The target is the toxin CcdB from Alphaproteobacteria.

Target sequence: MARFRAYKMASSKLLVLDLQADLLDDLKTRVIVPLYPVAELSWSMPRLNPRFAIRGELHVMATQRMAAVPAQDLGELVADLSAYRDEILAATDFLFQGF

Starting binder sequence: GSRRLFRRLEYLYRKAKRRYKGIKDEEAAFELFMEFVADAQAVLEEEFERASEAEREALMKEFDRVLEARLEALKQ

The predicted pose of the binder on its target:
Amino acid sequence: MARFRAYKMASSKLLVLDLQADLLDDLKTRVIVPLYPVAELSWSMPRLNPRFAIRGELHVMATQRMAAVPAQDLGELVADLSAYRDEILAATDFLFQGF
Amino acid sequence: GSRRLFRRLEYLYRKAKRRYKGIKDEEAAFELFMEFVADAQAVLEEEFERASEAEREALMKEFDRVLEARLEALKQ
């Protein structure tokens, strides 16, 4: 598992984005945010909810639904979003700082 | 608002479509899709800031509708 990678949850179709720093890989949990197909998220705004193309389909980062999950609940790696770390960090900064 | 957003997204789509015609490699296609989405989001940020509070929900819905359709059209 690595930060800024998207995984499919082991027991569902849900995609999640891993936000946990690599130094903390030994923790039993991972801090993640859901990545929904855009039709499934009814409310969003720019900066808080960036969009990404994952396997050619548009997904939205649901930053406000951040959660910790057991590390074993993460399944298949589906995308590496590390090239977009600035957008991801801007979204989490906006959630916590409001700017 | 929405008409301006649509025109600006169409411009980005046409640029991406021209580049896509020269791409034979799946990795390069993936990078193009991601770049197109990133560029579109920069446009959305500008248009959202200009929009009134009453217009913003509709603007976000229109953005997602148009961007999804254009991303799919790129693959044609």
């Amino acid at each position: 598992m690595a930060r800024f990678r998207a995984y499919k949850m082991a027991s569902s179709k849900l995609l999640v984005l891993d936000l946990q720093a690599d130094l903390l890989d030994d923790l039993k949990t991972r801090v993640i945010v859901p990545l929904y197909p855009v039709a499934e998220l009814s409310w969003s705004m720019p900066r808080l909810n960036p969009r990404f193309a994952i396997r050619g389909e548009l997904h939205v980062m649901a930053t406000q639904r951040m959660a910790a999950v057991p590390a074993q609940d993460l399944g298949e790696l589906v995308a590496d979003l590390s090239a977009y770390r600035d957008e991801i960090l801007a979204a989490t900064d906006f959630l916590f700082q409001g700017f | 608002g929405s008409r301006r957003l649509f025109r600006r997204l169409e411009y980005l789509y046409r640029k991406a479509k021209r580049r896509y015609k020269g791409i034979k490699d799946e990795e390069a296609a993936f990078e193009l899709f991601m770049e197109f989405v990133a560029d579109a989001q920069a446009v959305l940020e500008e248009e959202f800031e200009r929009a009134s509070e009453a217009e913003r929900e509709a603007l976000m819905k229109e953005f997602d509708r148009v961007l999804e359709a254009r991303l799919e059209a790129l693959k044609q």

All structures and outcomes here are computational predictions, not measurements.

Does the binder attach to the target better after M34W? No, it is predicted to attach far less well. M34, on the binder's second helix, rests against the target's F52, A53 and Y84, and with tryptophan there no reliable bound arrangement emerges. The rigid double ring is probably too bulky for a space that flexible methionine can fit.

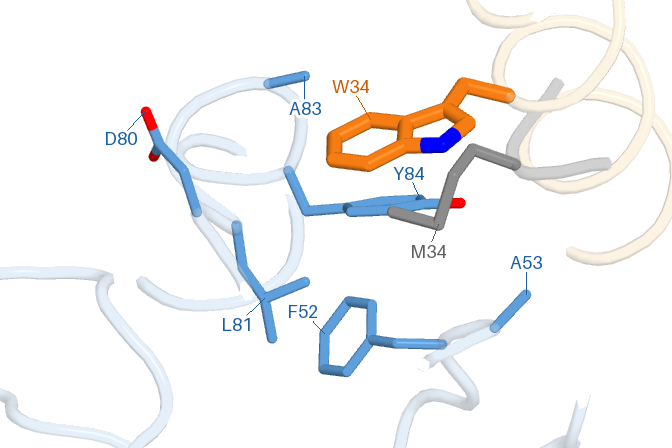
M34W beside target F52, A53 and Y84, with the old side chain in gray, the new one in orange and target residues in blue. Only one of the repeated predictions is pictured each time, with dashes for its possible hydrogen bonds; the discussion ignores those that don't recur across predictions.

Is V37L/E68P worth synthesizing if the goal is tighter binding? No, it is expected to bind much worse. Binder V37 lies against target R51 and L58, while E68, on the third helix, grazes target V38 and L58. The variant has no dependable placement. Proline may disrupt the helix and leucine may crowd the interface, but this round cannot separate the two.

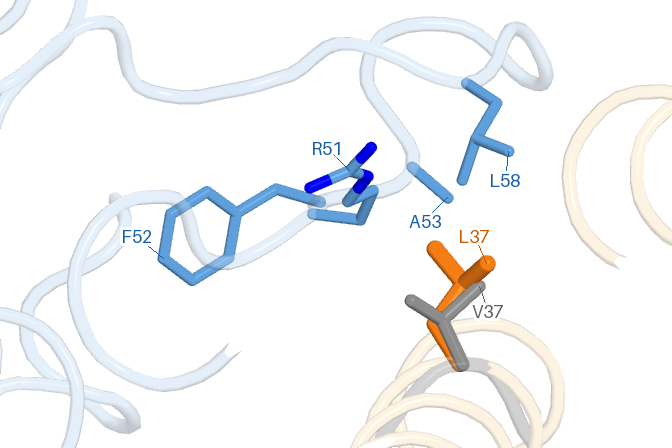
V37L overlaid on the earlier pose, near target R51 and L58.

Could E31I/Q41E cost the binder some of its grip? Yes, the modelled grip loosens sharply, and the binder's position becomes uncertain. Binder E31 only brushes target Y84, but Q41 sits against target P50 and R51 and hydrogen bonds to the R51 backbone. Glutamate lacks glutamine's hydrogen bond donor, which could matter here, although E31I may share the blame.

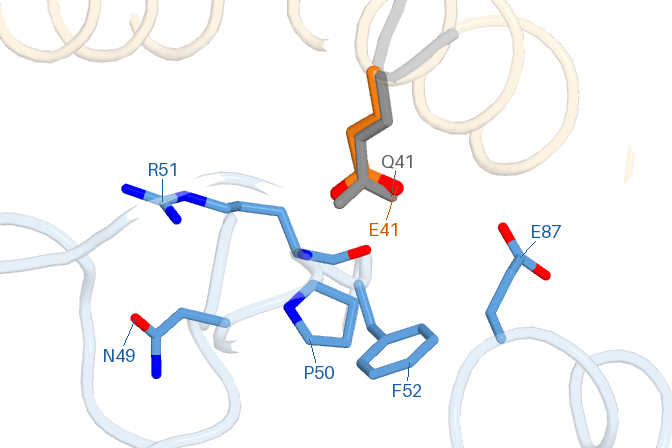
Q41E overlaid on the earlier pose, near target P50 and R51.

If A38M/Q41L were the only difference from the current lead, would binding remain the same? No, predicted binding would fall steeply, with no convincing complex. Binder A38 hardly reaches target Y84 and E87, so it has little contact to lose. Leucine at 41 cannot reproduce glutamine's hydrogen bond to the target backbone, a plausible cause that the paired substitution leaves unproven.

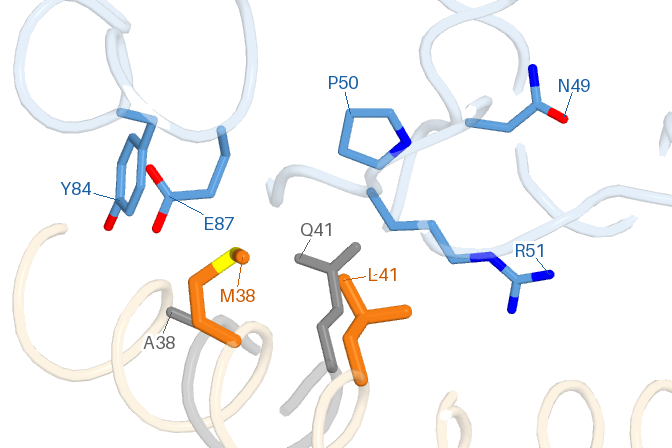
A38M/Q41L with target P50, R51, Y84 and E87.

Would you keep D64G/K75E or drop it? Drop it; computed binding suffers badly, and no clear docking remains. Binder D64 touches target V38 and forms a salt bridge with R51, while binder K75 hydrogen bonds to the backbone of target G56. Glycine removes the acid and tends to loosen helices, and glutamate cannot donate lysine's hydrogen bond, so both could contribute.

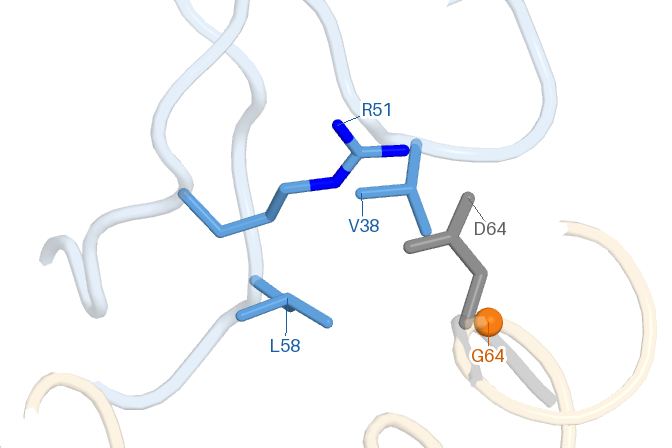
D64G overlaid on the earlier pose, near target V38, R51 and L58.

Is F30V/V37F a good idea or a bad idea for binding? A bad idea; predicted binding drops a long way. Binder F30 makes only glancing contact with target A53, whereas V37 is seated against target R51 and L58. The variant cannot be placed reliably, perhaps because an aromatic ring overfills the valine's space, though shrinking residue 30 may also count.

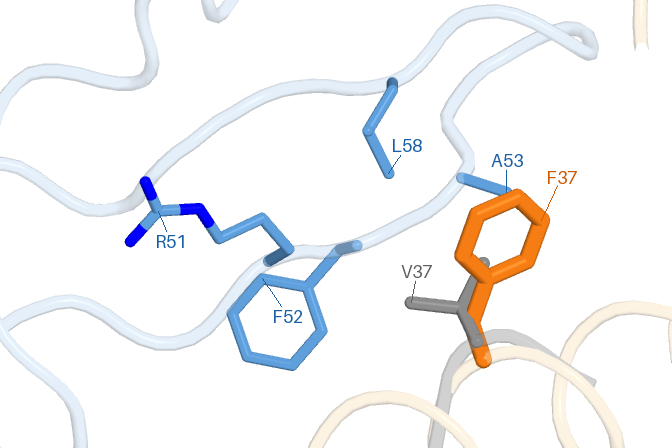
V37F overlaid on the earlier pose, near target R51, F52, A53 and L58.

Does the binder attach better after A38R/E68Q? Yes, it is predicted to attach far better, and this variant becomes the current lead. Where alanine scarcely reached, R38 lies against target Y84 and forms a salt bridge with E87. Binder Q68 settles onto target L58 and hydrogen bonds to its backbone. Binder L71 also gains target A53, while K75 loses its bond to target G56. Turning two marginal positions into matched polar contacts likely explains the gain, though neither substitution can claim it alone.

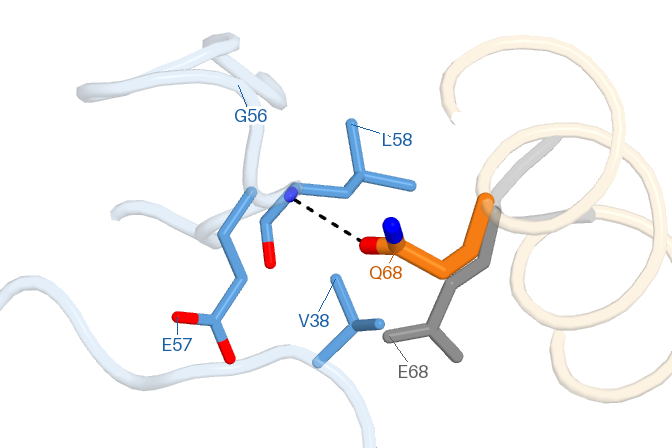
E68Q with target V38, G56, E57 and L58.

Is L67R worth synthesizing for tighter binding? No, it is expected to bind much worse than the current lead. Binder L67 makes a hydrophobic contact with target L58, and the arginine variant finds no trustworthy fit. Pressing a charge against that nonpolar side chain is probably costly.

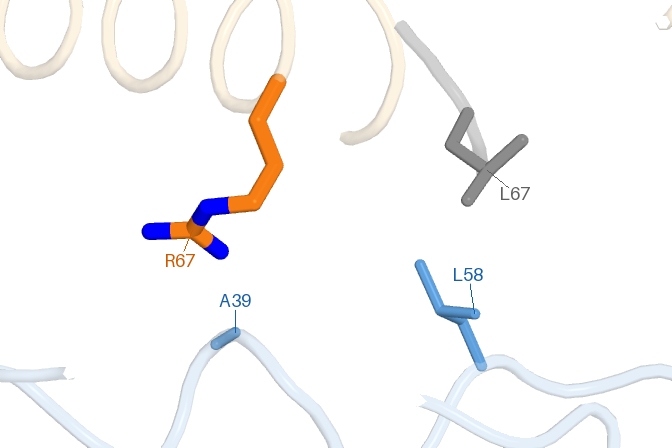
L67R overlaid on the earlier pose, near target A39 and L58.

Could M34N/V37L cost the binder some grip? Yes, the predicted grip weakens greatly, leaving the bound arrangement unresolved. Binder M34 and V37 sit about a helical turn apart and together cover target R51, F52, A53, L58 and Y84. One becomes shorter and polar while the other grows, and this round does not show which is responsible.

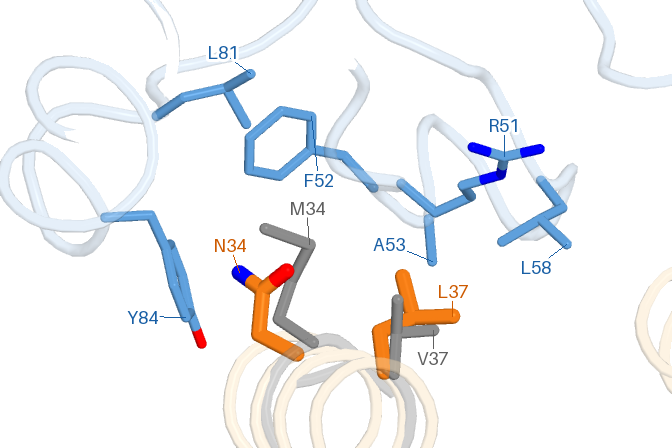
M34N/V37L overlaid on the earlier pose, near target R51, F52, A53, L58 and Y84.

With E45I/D64E as the only difference, would binding remain the same? No, computed binding would decrease sharply. Binder I45 keeps the contact with target R47 and adds P46, and binder E64 retains both target V38 and the R51 salt bridge. Elsewhere, binder F48 and L71 lose target M45 and A53 respectively, while binder F33 gains A53 and binder E49 pairs with R47. These mixed changes do not explain so large a loss.

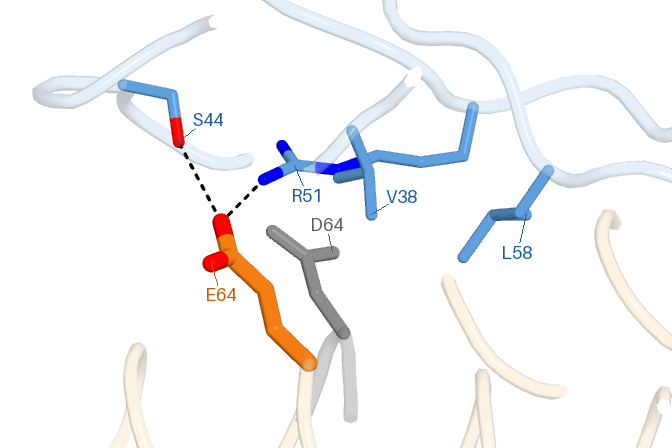
D64E with target V38, S44, R51 and L58.

Would you keep F33Y/L71K or drop it? Drop it; modelled binding suffers severely, and the complex is no longer well defined. Binder F33 only skims target A53, but L71 nestles against target A53 and L58. A charged lysine on that nonpolar patch seems the likelier problem, although the tyrosine is not tested separately.

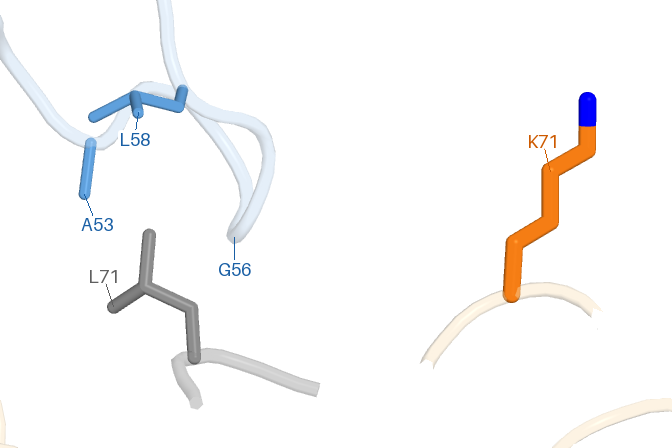
L71K overlaid on the earlier pose, near target A53, G56 and L58.

And F30H/V37D, good idea or bad? Bad; predicted affinity falls heavily. Binder residue 30 stays peripheral, while D37 gives up valine's snug fit against target R51 and L58 and merely brushes R51 and Y84. Binder M34 also slips off target F52 and A53. Even with the target's arginine nearby, this spot appears to suit a compact nonpolar group better than an acid, though histidine may contribute to the loss.

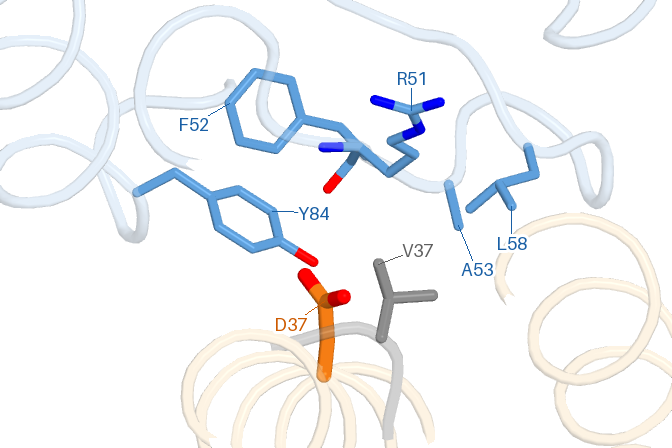
V37D with target R51, L58 and Y84.

Does the binder attach better after Y20R/F48S? Yes, it is predicted to attach better, and both substitutions join the current lead. Position 20, on the first helix, has no lasting target contact before or after, and S48 gives up most of phenylalanine's contact with target M45 and P46. Farther away, binder F30 gains target R55 and G56, and binder M34 gains L81, while binder Q41 eases off R51 and binder Q68 loses its hydrogen bond. The binder may sit a little differently, but the contacts at the changed positions do not explain the improvement.

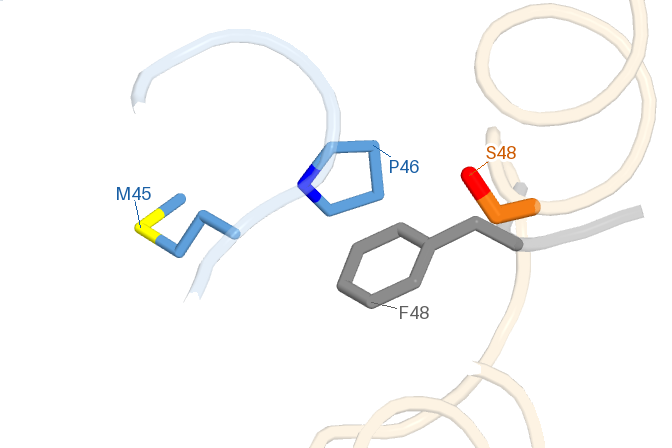
F48S with target M45 and P46.

Is L67M worth synthesizing if tighter binding is the aim? No, it is expected to bind worse. Methionine is still hydrophobic, yet it only grazes target L58, where leucine sat firmly, and other contacts shift in both directions. Together with L67R, this suggests that leucine's branched shape matters as well as its nonpolar character.

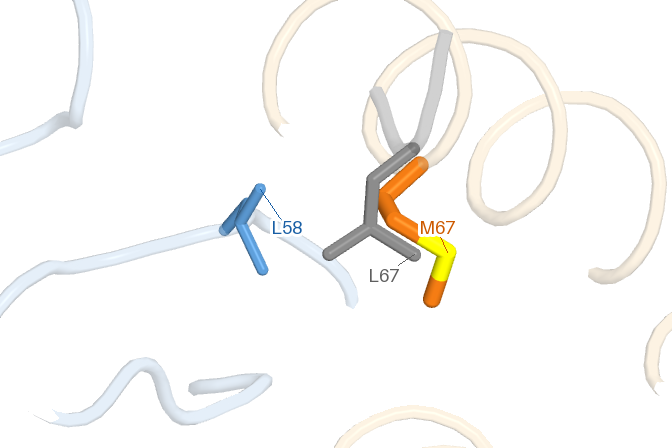
L67M with target L58.

Could E72R cost the binder some of its hold? Yes, the modelled hold loosens. Binder E72 lies close to the like charge of target E57, and arginine turns that into a salt bridge. Binder Q68 also regains its hydrogen bond, but binder F30 and K75 both lose their contacts with target G56. Those losses may outweigh an attractive local charge pair.

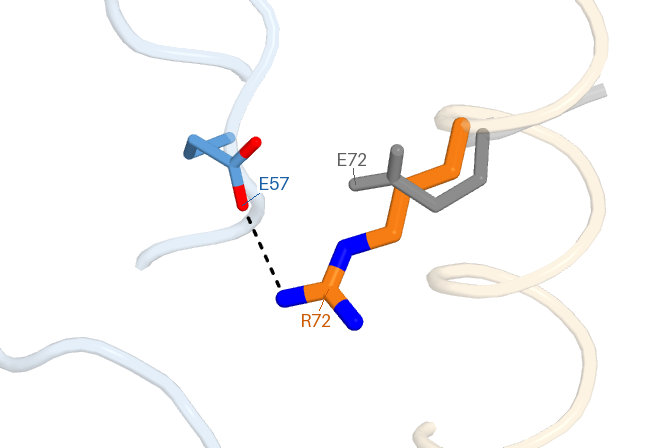
E72R with target E57.

If M34N were the only change to the current lead, would binding remain the same? No, predicted binding would increase, so N34 is carried forward. Asparagine gives up target F52 and L81, keeps A53 and Y84, and adds a hydrogen bond to the A53 backbone. Binder F30 moves from target R55 and G56 to A79 and L81. The small amide seems to repay the lost bulk with a well-placed polar bond. This casts suspicion on V37L in the earlier M34N/V37L round, although the surrounding sequence has since changed.

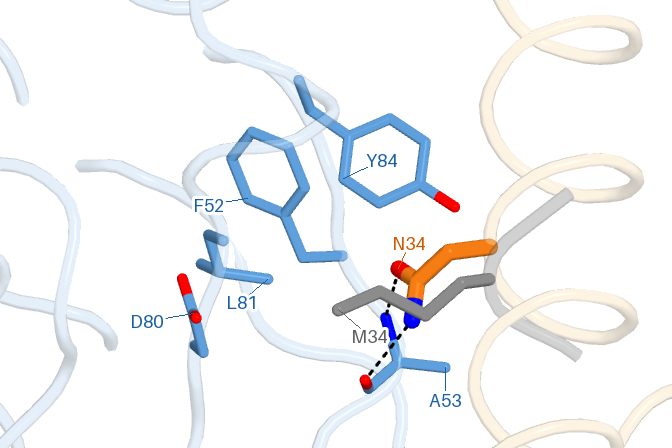
M34N with target F52, A53, L81 and Y84.

Would you keep N34I or drop it? Drop it; computed binding suffers greatly. The hydrogen bond to target A53 disappears, and I34 instead leans on target Y84, bonding to it through the binder's backbone. Binder F30 leaves target A79 and L81, and binder L71 leaves A53. Isoleucine has neither asparagine's amide nor methionine's flexibility, which may explain the poor fit.

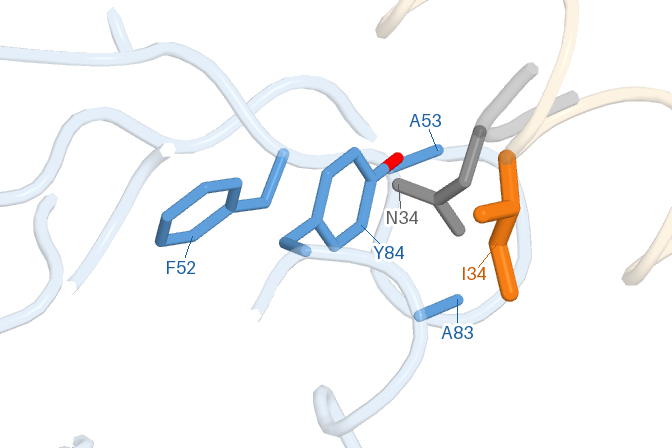
N34I with target F52, A53, A83 and Y84.

Is N34R/Q68H a good or a bad idea for binding? A bad one; predicted binding plunges, with no credible bound position. Binder N34 and Q68 hydrogen bond to the backbones of target A53 and L58 respectively. A long charged chain and a ring probably cannot reproduce the geometry of those amides, though their separate effects are unknown.

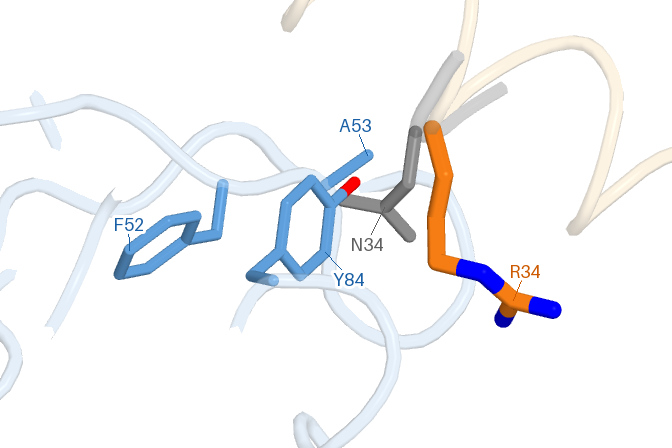
N34R with target F52, A53 and Y84.

Does the binder attach better after F30V/Q68F? No, it is predicted to attach far less well. Binder V30 loses phenylalanine's contacts with target A79 and L81, and F68 only skims target L58, without the backbone hydrogen bond. Binder K75 gains bonds to target G56 and E57, but binder E72 comes near the like charge of E57. Either substitution could account for the decline.

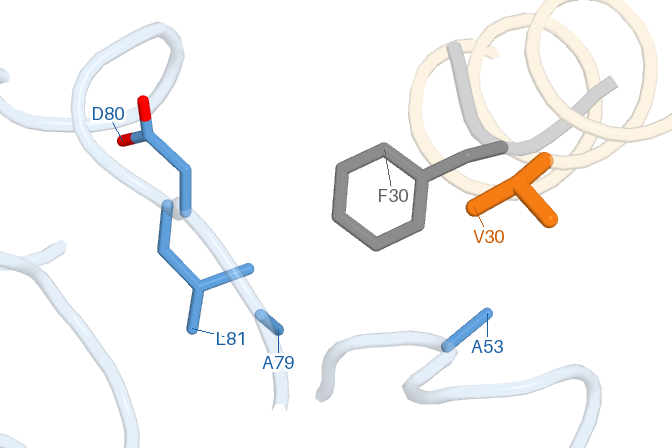
F30V with target A53, A79, D80 and L81.

Which design comes out best overall? It carries Y20R/M34N/A38R/F48S/E68Q, has a confidently modelled interface, and is predicted to bind far better than the starting binder.

Its sequence is: GSRRLFRRLEYLYRKAKRRRKGIKDEEAAFELFNEFVRDAQAVLEEESERASEAEREALMKEFDRVLQARLEALKQ

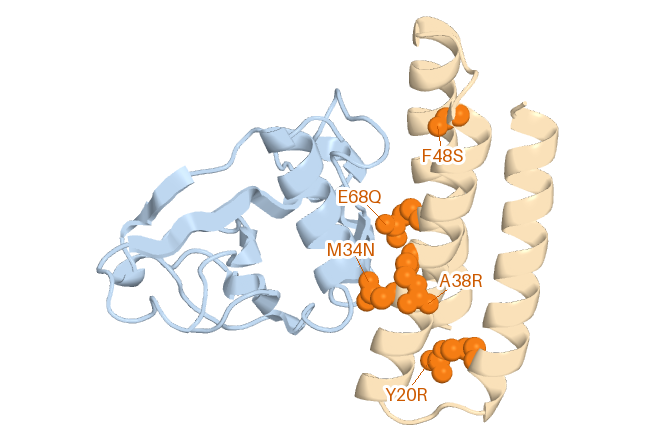
The whole final complex, with the target in pale blue, the binder in pale orange and side chains that differ from the start as orange spheres.

What does this target want from a binder? The predictions favor two helices that combine close nonpolar fit with hydrogen bonds to the target's backbone. Binder V37, L67 and L71 gather around target L58, and binder F30 covers target A79 and L81. The amides of binder N34, Q41 and Q68 bond to the backbones of target A53, R51 and L58 respectively. Arginine at 38 complements target E87, aspartate at 64 pairs with target R51, and binder L44, E45 and M60 cover the target loop from M45 to R47.

The predictions disfavor tryptophan or isoleucine at 34, arginine or methionine at 67, and arginine at 72 despite its salt bridge. Less directly, from paired substitutions, they argue against enlarging or charging V37, charging L71, replacing D64, or giving up the amides at 41 and 68.